User: What is the target, and where does the binder sit on it?

Advisor: It is a DUF1128 domain-containing protein from Bacillaceae. The binder, a nanobody, sits on a mostly helical surface where acidic side chains surround a hydrophobic patch. All the structures and binding changes here come from computation rather than measurement.

User: Here are the sequences, each numbered sequentially rather than by an antibody scheme.

Target: MDLSVKSGENVAFMLEQMQKQMQVVNSGVMKPEDYDIEQYDDLKDLHAYVMKKNHFSVRETEGIIQELSDLRKK

Starting nanobody: QVQLQESGGGLVQAGGSLRLSCAASGNSDLFIRMGWYRQAPGKEREFVAAIWRGGNARYADSVKGRFTISRDNAKNTVYLQMNSLKPEDTAVYYCASFLPLYWGQGTQVTVSS

In silico complex, binder last:
């Protein structure tokens, strides 16, 4: 998957990967339609950060969820 | 692991301007979102503005239209341009990075009437 190509498919893919990596279910911030071209590069940065980690404390998970929430389009 | 150094605070008349700077050093993977909080005496620390590495910015309602956040990714430095300052903007301004949360030392901004 070439994440340098900005697309809705890649947004959905990144969110799915983050959800699996963090072991999170039914999160309201994992809706691809809440992110479009203006948020893409910043979502990609957050995705890279999450995929580097093998373990997430409760506090880290909450922080990442808050970052996703704050990143959603207005 | 992360060091945040604020500068640019001071005393200014109401209606005036100041520009705050925050230089960040350490693990650059941790500078995805940077921003500013402020705390007036006897009050809780409150959000002012944040900017992601890609340039998305968010502002508290109380500062929209008066403050502009920007960043220079090559220097890992974030700026807060504060215009049309009011006495209620008087506070210690803290630079922050997020994920994980690190705080700077704070810089005093005092706006006189």

Would Gly54→Asp in the binder's CDR2 tighten or loosen the grip? The glycine's backbone hydrogen-bonds to target Asp42.

Advisor: Loosen it greatly, the prediction says. No reliable pose emerges, perhaps because a side chain fits poorly here. The starting design remains the parent sequence, the best so far.

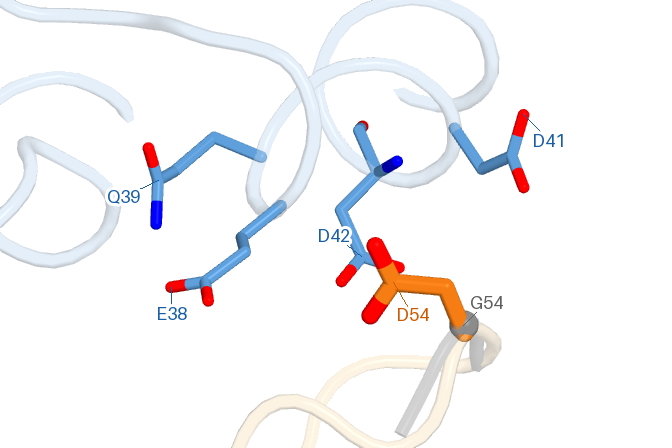
Gly54→Asp laid onto the earlier pose near target Asp41 and Asp42, with the old side chain gray, the new one orange and target residues blue. Throughout, dashed lines are the polar contacts of just the one model drawn; a bond that most other predictions lack is treated as absent in the text.

User: Evaluate Arg33→Asn with Arg58→Asn. In CDR1, Arg33 salt-bridges to target Glu67 and Asp70. In CDR2, Arg58 bonds to the backbone of target Asp70 and Arg72 and rests against Lys74.

Advisor: This mutant probably outperforms the parent sequence, and replaces it. Asn33 hydrogen-bonds to Glu67, Asn58 keeps the Asp70 backbone bond, and binder Trp52 trades Asp70 for Leu46 and Glu67. Removing a positive charge beside Lys74 may help, though neither swap is tested alone.

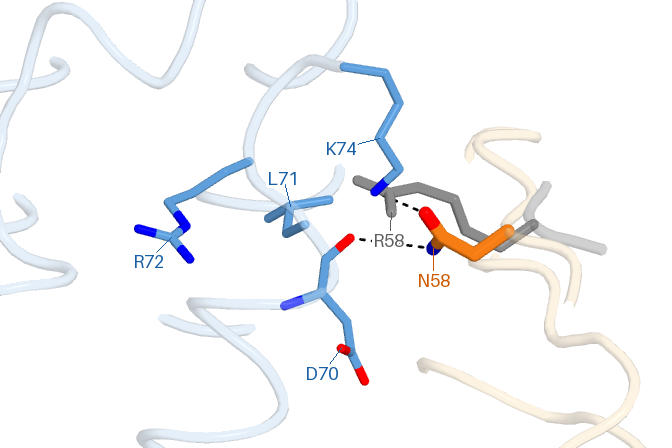
Arg58→Asn near target Asp70, Arg72 and Lys74.

User: What's the verdict on Arg53→Phe with Gly54→Lys? Arg53 salt-bridges to target Asp45, beside the glycine's bond to Asp42.

Advisor: Unfavorable: far weaker predicted binding, with no dependable pose. The lost charge pair or crowding at position 54 could be responsible.

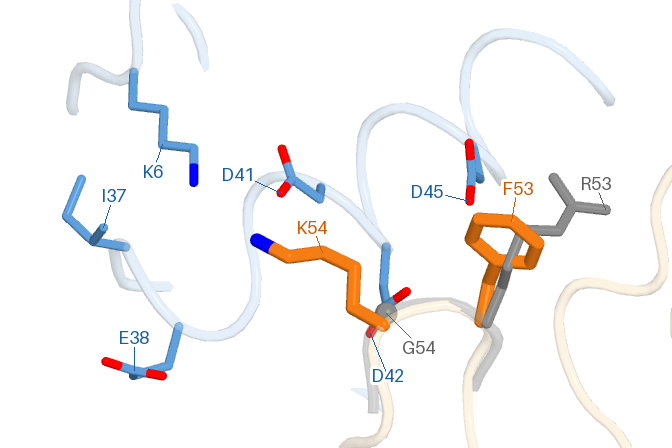
Arg53→Phe and Gly54→Lys laid onto the earlier pose near target Asp42 and Asp45.

User: Does Pro100→Gly in CDR3 strengthen, weaken or preserve binding? The proline only grazes target Tyr49.

Advisor: Strengthens, by this estimate, so the swap joins the parent sequence. Gly100 makes no lasting contact, but binder Phe98 gains Leu46 and Tyr49 and Asn58 settles against Asp70, while Leu99 leaves Glu67. A more flexible loop may let Phe98 reach the hydrophobic patch.

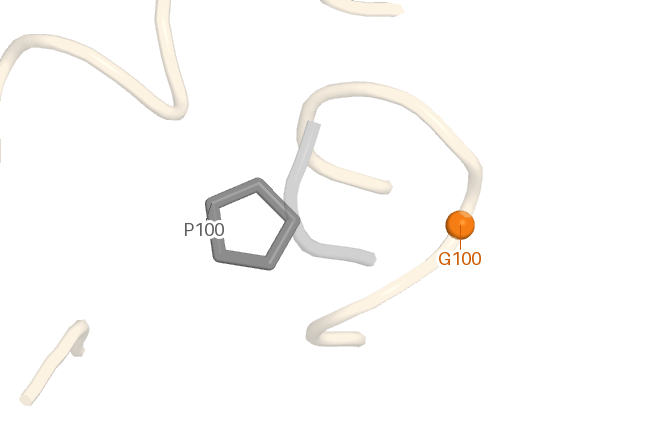
Pro100→Gly, with the old binder laid onto the new pose.

User: Does Gly54→Arg with Phe98→Trp impair binding? Gly54 bonds to target Asp42, and Phe98 lies against Leu46, Tyr49 and Glu67.

Advisor: Yes, predicted binding is badly impaired, and the pose is uncertain. Both swaps add bulk where space may be short.

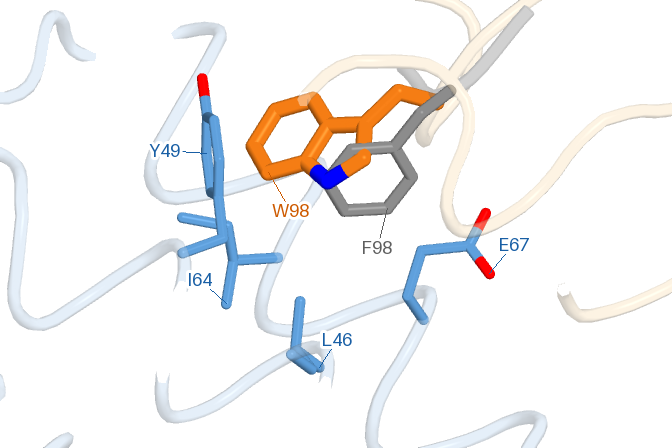
Phe98→Trp near target Leu46, Tyr49 and Glu67.

User: Would Arg53→Thr with Gly54→Arg tighten or loosen the grip? These positions hold target Asp45 and Asp42.

Advisor: Loosen it sharply, in the model. Thr53 loses the salt bridge. Arg54 forms one with Asp41 but nears the target's positive Lys6, and binder Asn56 loses Glu38 and Leu71. Moving the arginine seems to unsettle the loop.

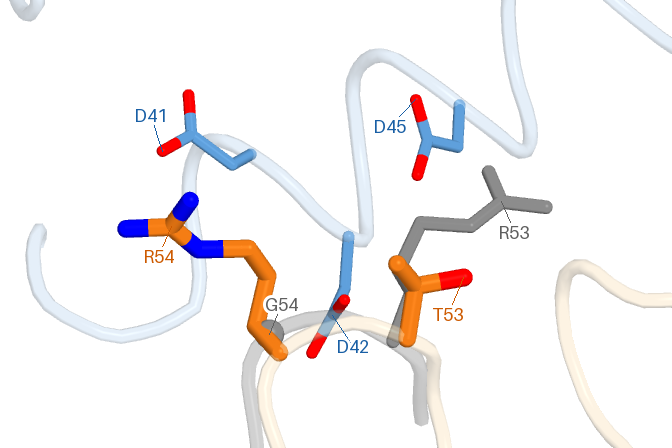
Arg53→Thr and Gly54→Arg near target Asp41, Asp42 and Asp45.

User: Evaluate Gly54→Arg alone, at that backbone contact with target Asp42.

Advisor: It probably falls far below the parent sequence. Arg54 keeps the backbone bond, touches Asp41 and salt-bridges to Asp45, so the contacts don't explain the drop. The loop may need a backbone shape that glycine adopts most easily.

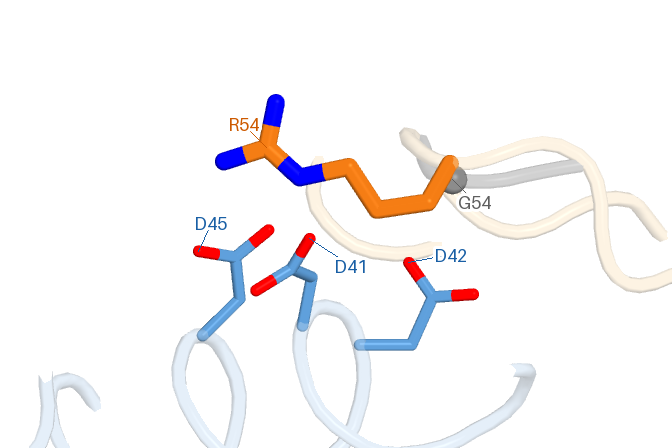
Gly54→Arg near target Asp41, Asp42 and Asp45.

User: What's the verdict on Asn58→Lys with Phe98→Arg? Asn58 touches target Asp70 and bonds to its backbone, while Phe98 covers Leu46, Tyr49 and Glu67.

Advisor: Unfavorable: weaker predicted binding. Lys58 pairs with Asp70 and Arg98 with Glu67, but position 98 loses Leu46, and binder Leu99 shifts from Tyr49 and Gly63 to Gln66 and Glu67. Exposed salt bridges may not repay lost hydrophobic packing.

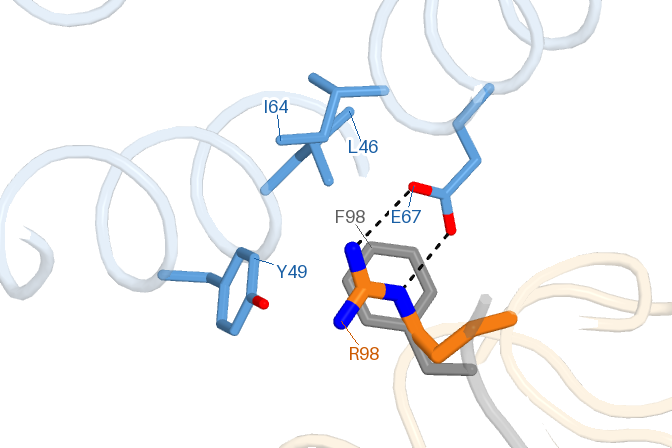
Phe98→Arg near target Leu46, Tyr49 and Glu67.

User: What's your estimate for Ile32→Val with Phe98→Tyr? Ile32, in CDR1, rests on target Asp45 and Tyr49, and Phe98 on Leu46, Tyr49 and Glu67.

Advisor: Binding weakens greatly, by this estimate, with no trustworthy pose. Trimming a methyl group and adding a hydroxyl are small changes, so the fit here may be exacting.

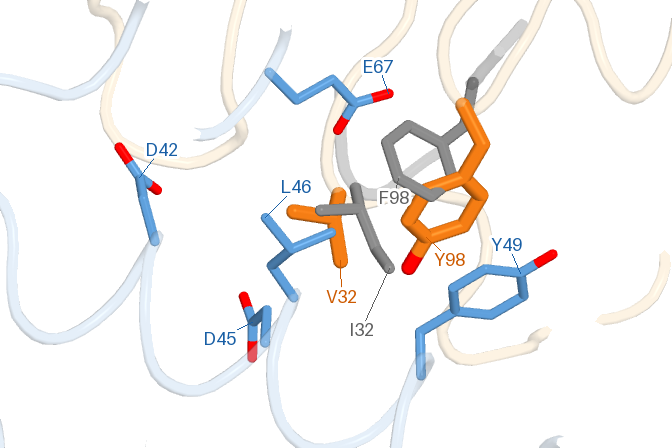
Ile32→Val and Phe98→Tyr near target Asp45, Leu46 and Tyr49.

User: Does Asn56→Phe with Leu101→His impair binding? In CDR2, Asn56 bonds to target Asp42 and the Glu38 backbone and touches Leu71. In CDR3, Leu101 brushes Tyr49.

Advisor: Yes, severely, as predicted, and no clear pose remains. Phenylalanine cannot make the amide's hydrogen bonds, though the histidine may contribute too.

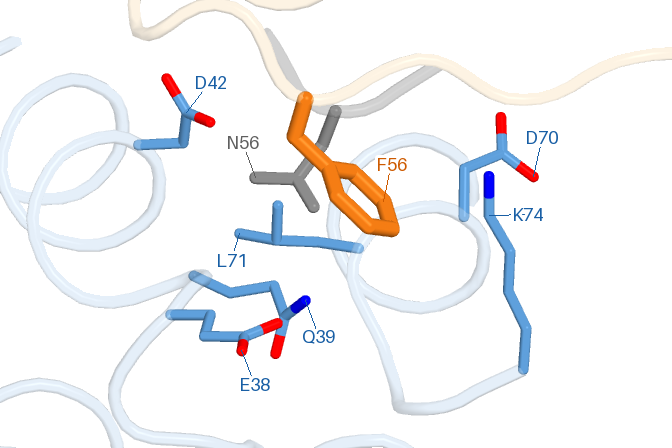
Asn56→Phe near target Glu38, Asp42 and Leu71.

User: Would Ile32→Val with Gly54→Thr tighten or loosen the grip? Ile32 touches target Asp45 and Tyr49, and Gly54 bonds to Asp42.

Advisor: Loosen it considerably, the model suggests. Thr54 bonds to Asp42, but Val32 loses Tyr49, and binder Asn56 and Asn58 lose their bonds to the target backbone. A side chain at 54 may displace CDR2.

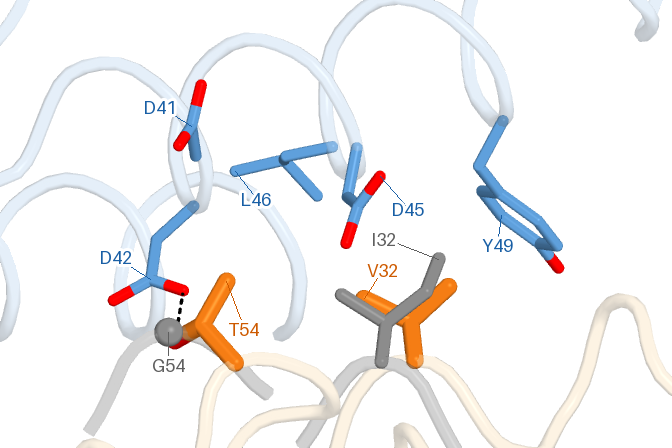
Ile32→Val and Gly54→Thr near target Asp42, Asp45 and Tyr49.

User: Evaluate Leu99→Thr in CDR3. The leucine nestles against target Tyr49, Gly63 and Ile64.

Advisor: It probably underperforms the parent sequence by a wide margin, and its pose is unresolved. Shorter, more polar threonine presumably cannot fill that hydrophobic spot.

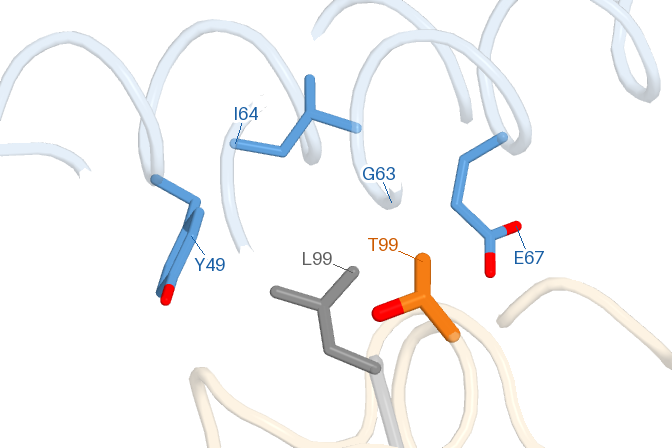
Leu99→Thr near target Tyr49, Gly63 and Ile64.

User: What's the verdict on Ile32→Arg with Phe98→Ile? Ile32 meets target Asp45 and Tyr49, and Phe98 meets Leu46, Tyr49 and Glu67.

Advisor: Unfavorable: much weaker predicted binding. Arg32 adds Leu46 and a salt bridge to Glu67, while Ile98 keeps only Glu67. A charged chain seems a poor substitute for the ring on this patch.

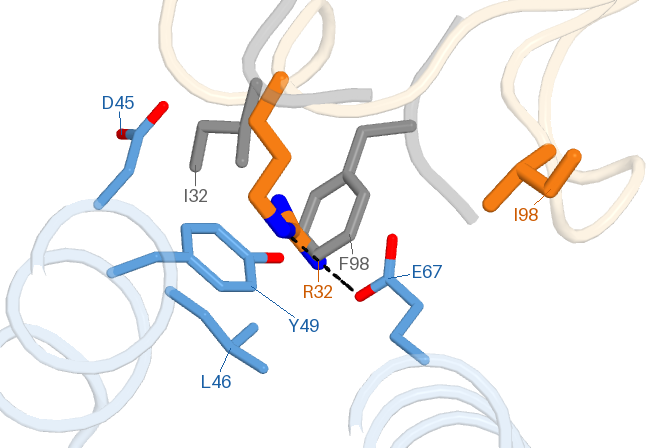
Ile32→Arg and Phe98→Ile near target Leu46, Tyr49 and Glu67.

User: What's your estimate for Phe31→Leu with Gly55→Gln? Phe31, in CDR1, has no stable target contact, and Gly55, in CDR2, skims target Asp42.

Advisor: Binding strengthens, by this estimate, and both swaps enter the parent sequence. Neither gains a contact, while binder Ile32 loses Tyr49 and Asn58 its backbone bond to Asp70. The contacts leave this gain unexplained.

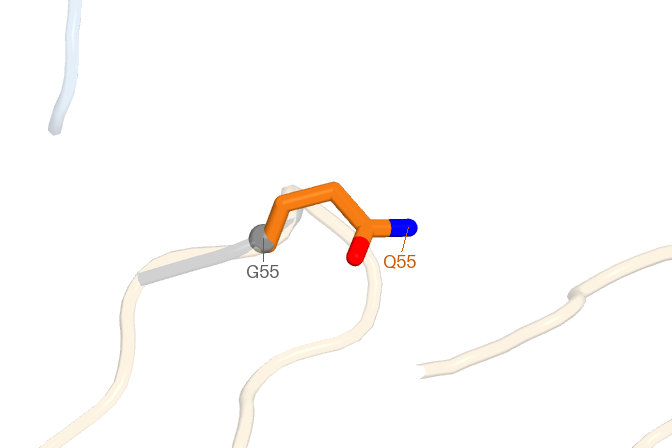
Gly55→Gln, with no target residue close enough to draw.

User: Does Ile32→Gly with Leu101→Phe impair binding? Ile32 now rests only on target Asp45, and Leu101 grazes Tyr49.

Advisor: Yes, heavily, in the prediction, which finds no convincing pose. Glycine may leave a gap, or the added ring may crowd CDR3.

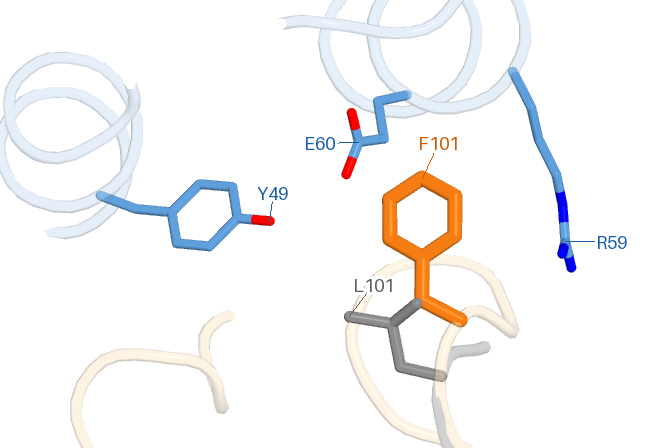
Leu101→Phe near target Tyr49, Arg59 and Glu60.

User: Would Asn56→Tyr with Phe98→Tyr tighten or loosen the grip? Asn56 bonds to target Glu38, Gln39 and Asp42 and touches Leu71, while Phe98 sits on Leu46, Tyr49 and Glu67.

Advisor: It is expected to loosen it greatly, with no settled pose. A ring at 56 probably cannot reproduce those bonds, and the hydroxyl at 98 may be awkward to bury.

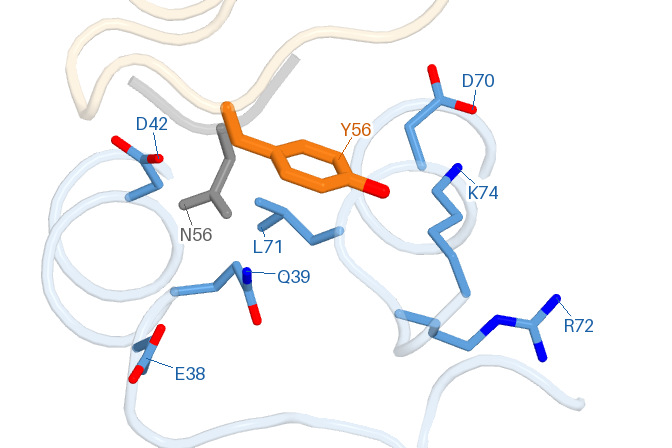
Asn56→Tyr near target Glu38, Gln39 and Asp42.

User: Evaluate Phe98→Val with Leu101→Trp. Phe98 covers target Leu46, Tyr49 and Glu67, and Leu101 hardly reaches Tyr49.

Advisor: This mutant probably trails the parent sequence badly. Val98 touches only Gln66, while Trp101 meets Arg59 and Gly63 and bonds to the Arg59 backbone. CDR3 appears to shift, and the new contacts seem not to replace the phenylalanine's.

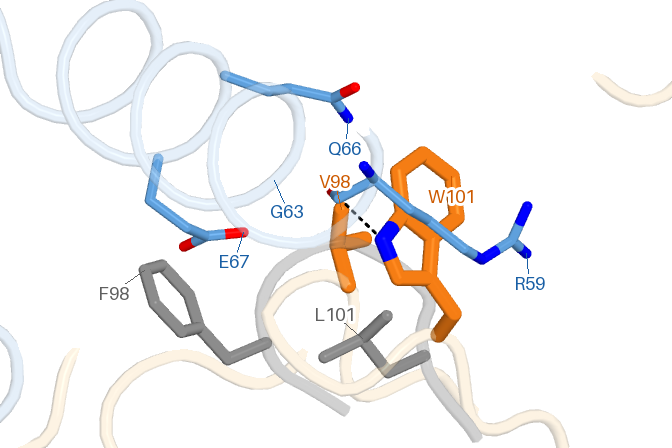
Phe98→Val and Leu101→Trp near target Arg59, Gly63 and Gln66, with the old binder laid onto the new pose.

User: What's the verdict on Trp52→Lys with Phe98→Leu? Trp52, in CDR2, spans target Asp42, Leu46, Glu67 and Leu71, sharing Leu46 and Glu67 with Phe98.

Advisor: Unfavorable: far weaker predicted binding, without a credible pose. Losing both rings likely strips the interface of its hydrophobic center.

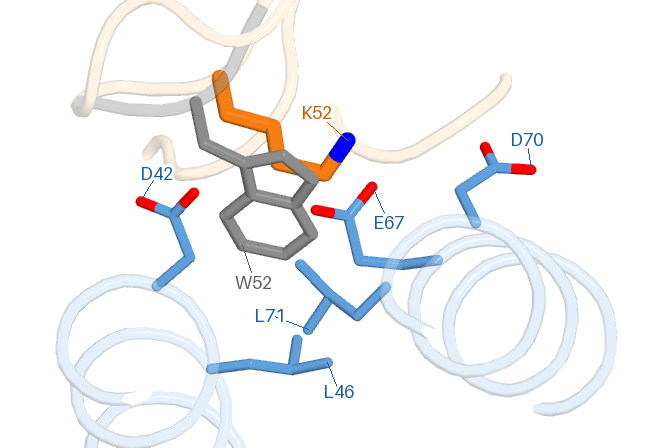
Trp52→Lys near target Leu46, Glu67 and Leu71.

User: What's your estimate for Ile32→Leu with Arg53→Leu? Ile32 rests on target Asp45, and Arg53 salt-bridges to it.

Advisor: Binding weakens greatly, by this estimate. Leu32 keeps Asp45 and reaches Tyr49, but Leu53 scarcely meets the target. Leaving Asp45 without its charge partner is a plausible cause.

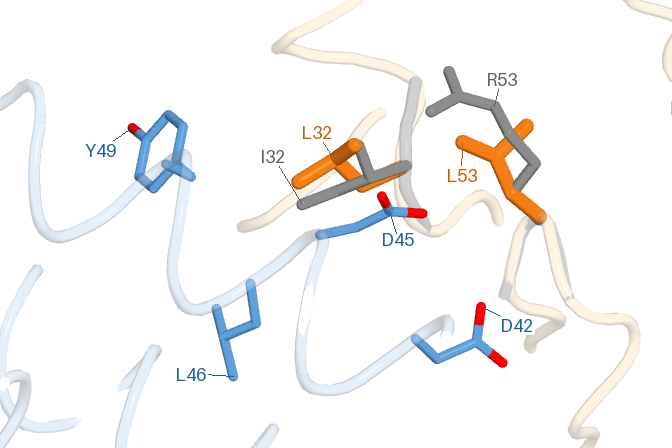
Ile32→Leu and Arg53→Leu near target Asp42, Asp45 and Tyr49.

User: Which design comes out best, and what does this target want?

Advisor: The best carries Phe31→Leu, Arg33→Asn, Gly55→Gln, Arg58→Asn and Pro100→Gly. It has a confidently modelled interface and is predicted to bind far better than the start.

Final nanobody: QVQLQESGGGLVQAGGSLRLSCAASGNSDLLINMGWYRQAPGKEREFVAAIWRGQNANYADSVKGRFTISRDNAKNTVYLQMNSLKPEDTAVYYCASFLGLYWGQGTQVTVSS

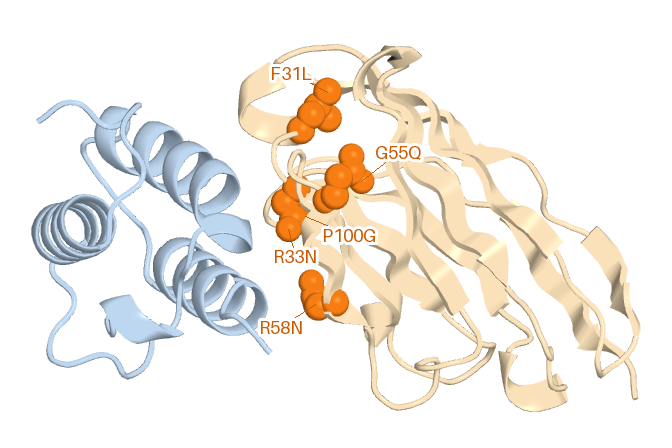
The final complex, target pale blue and binder pale orange, with side chains that differ from the start as orange spheres.

The predictions favor a hydrophobic center: aromatic Trp52 and Phe98 with aliphatic Leu99, covering target Leu46, Tyr49, Ile64 and Leu71, and a flexible Gly100 beside them. Around it, binder Ile32 and positive Arg53 meet Asp45, Asp29 pairs with Lys52, and Gly54 offers its backbone to Asp42. Small, neutral amides suit the acidic rim, with Asn33 at target Glu67, Asn56 at Glu38, Gln39 and Asp42, and Asn58 at Asp70.

They disfavor a side chain at 54, a small polar residue at 99, rings at 56, and replacing Ile32, Trp52, Arg53 or Phe98. Only Gly54→Arg and Leu99→Thr isolate those losses, so the rest is inferred from paired swaps. Although the site is acidic, no mutant that adds a lysine or arginine improves predicted binding.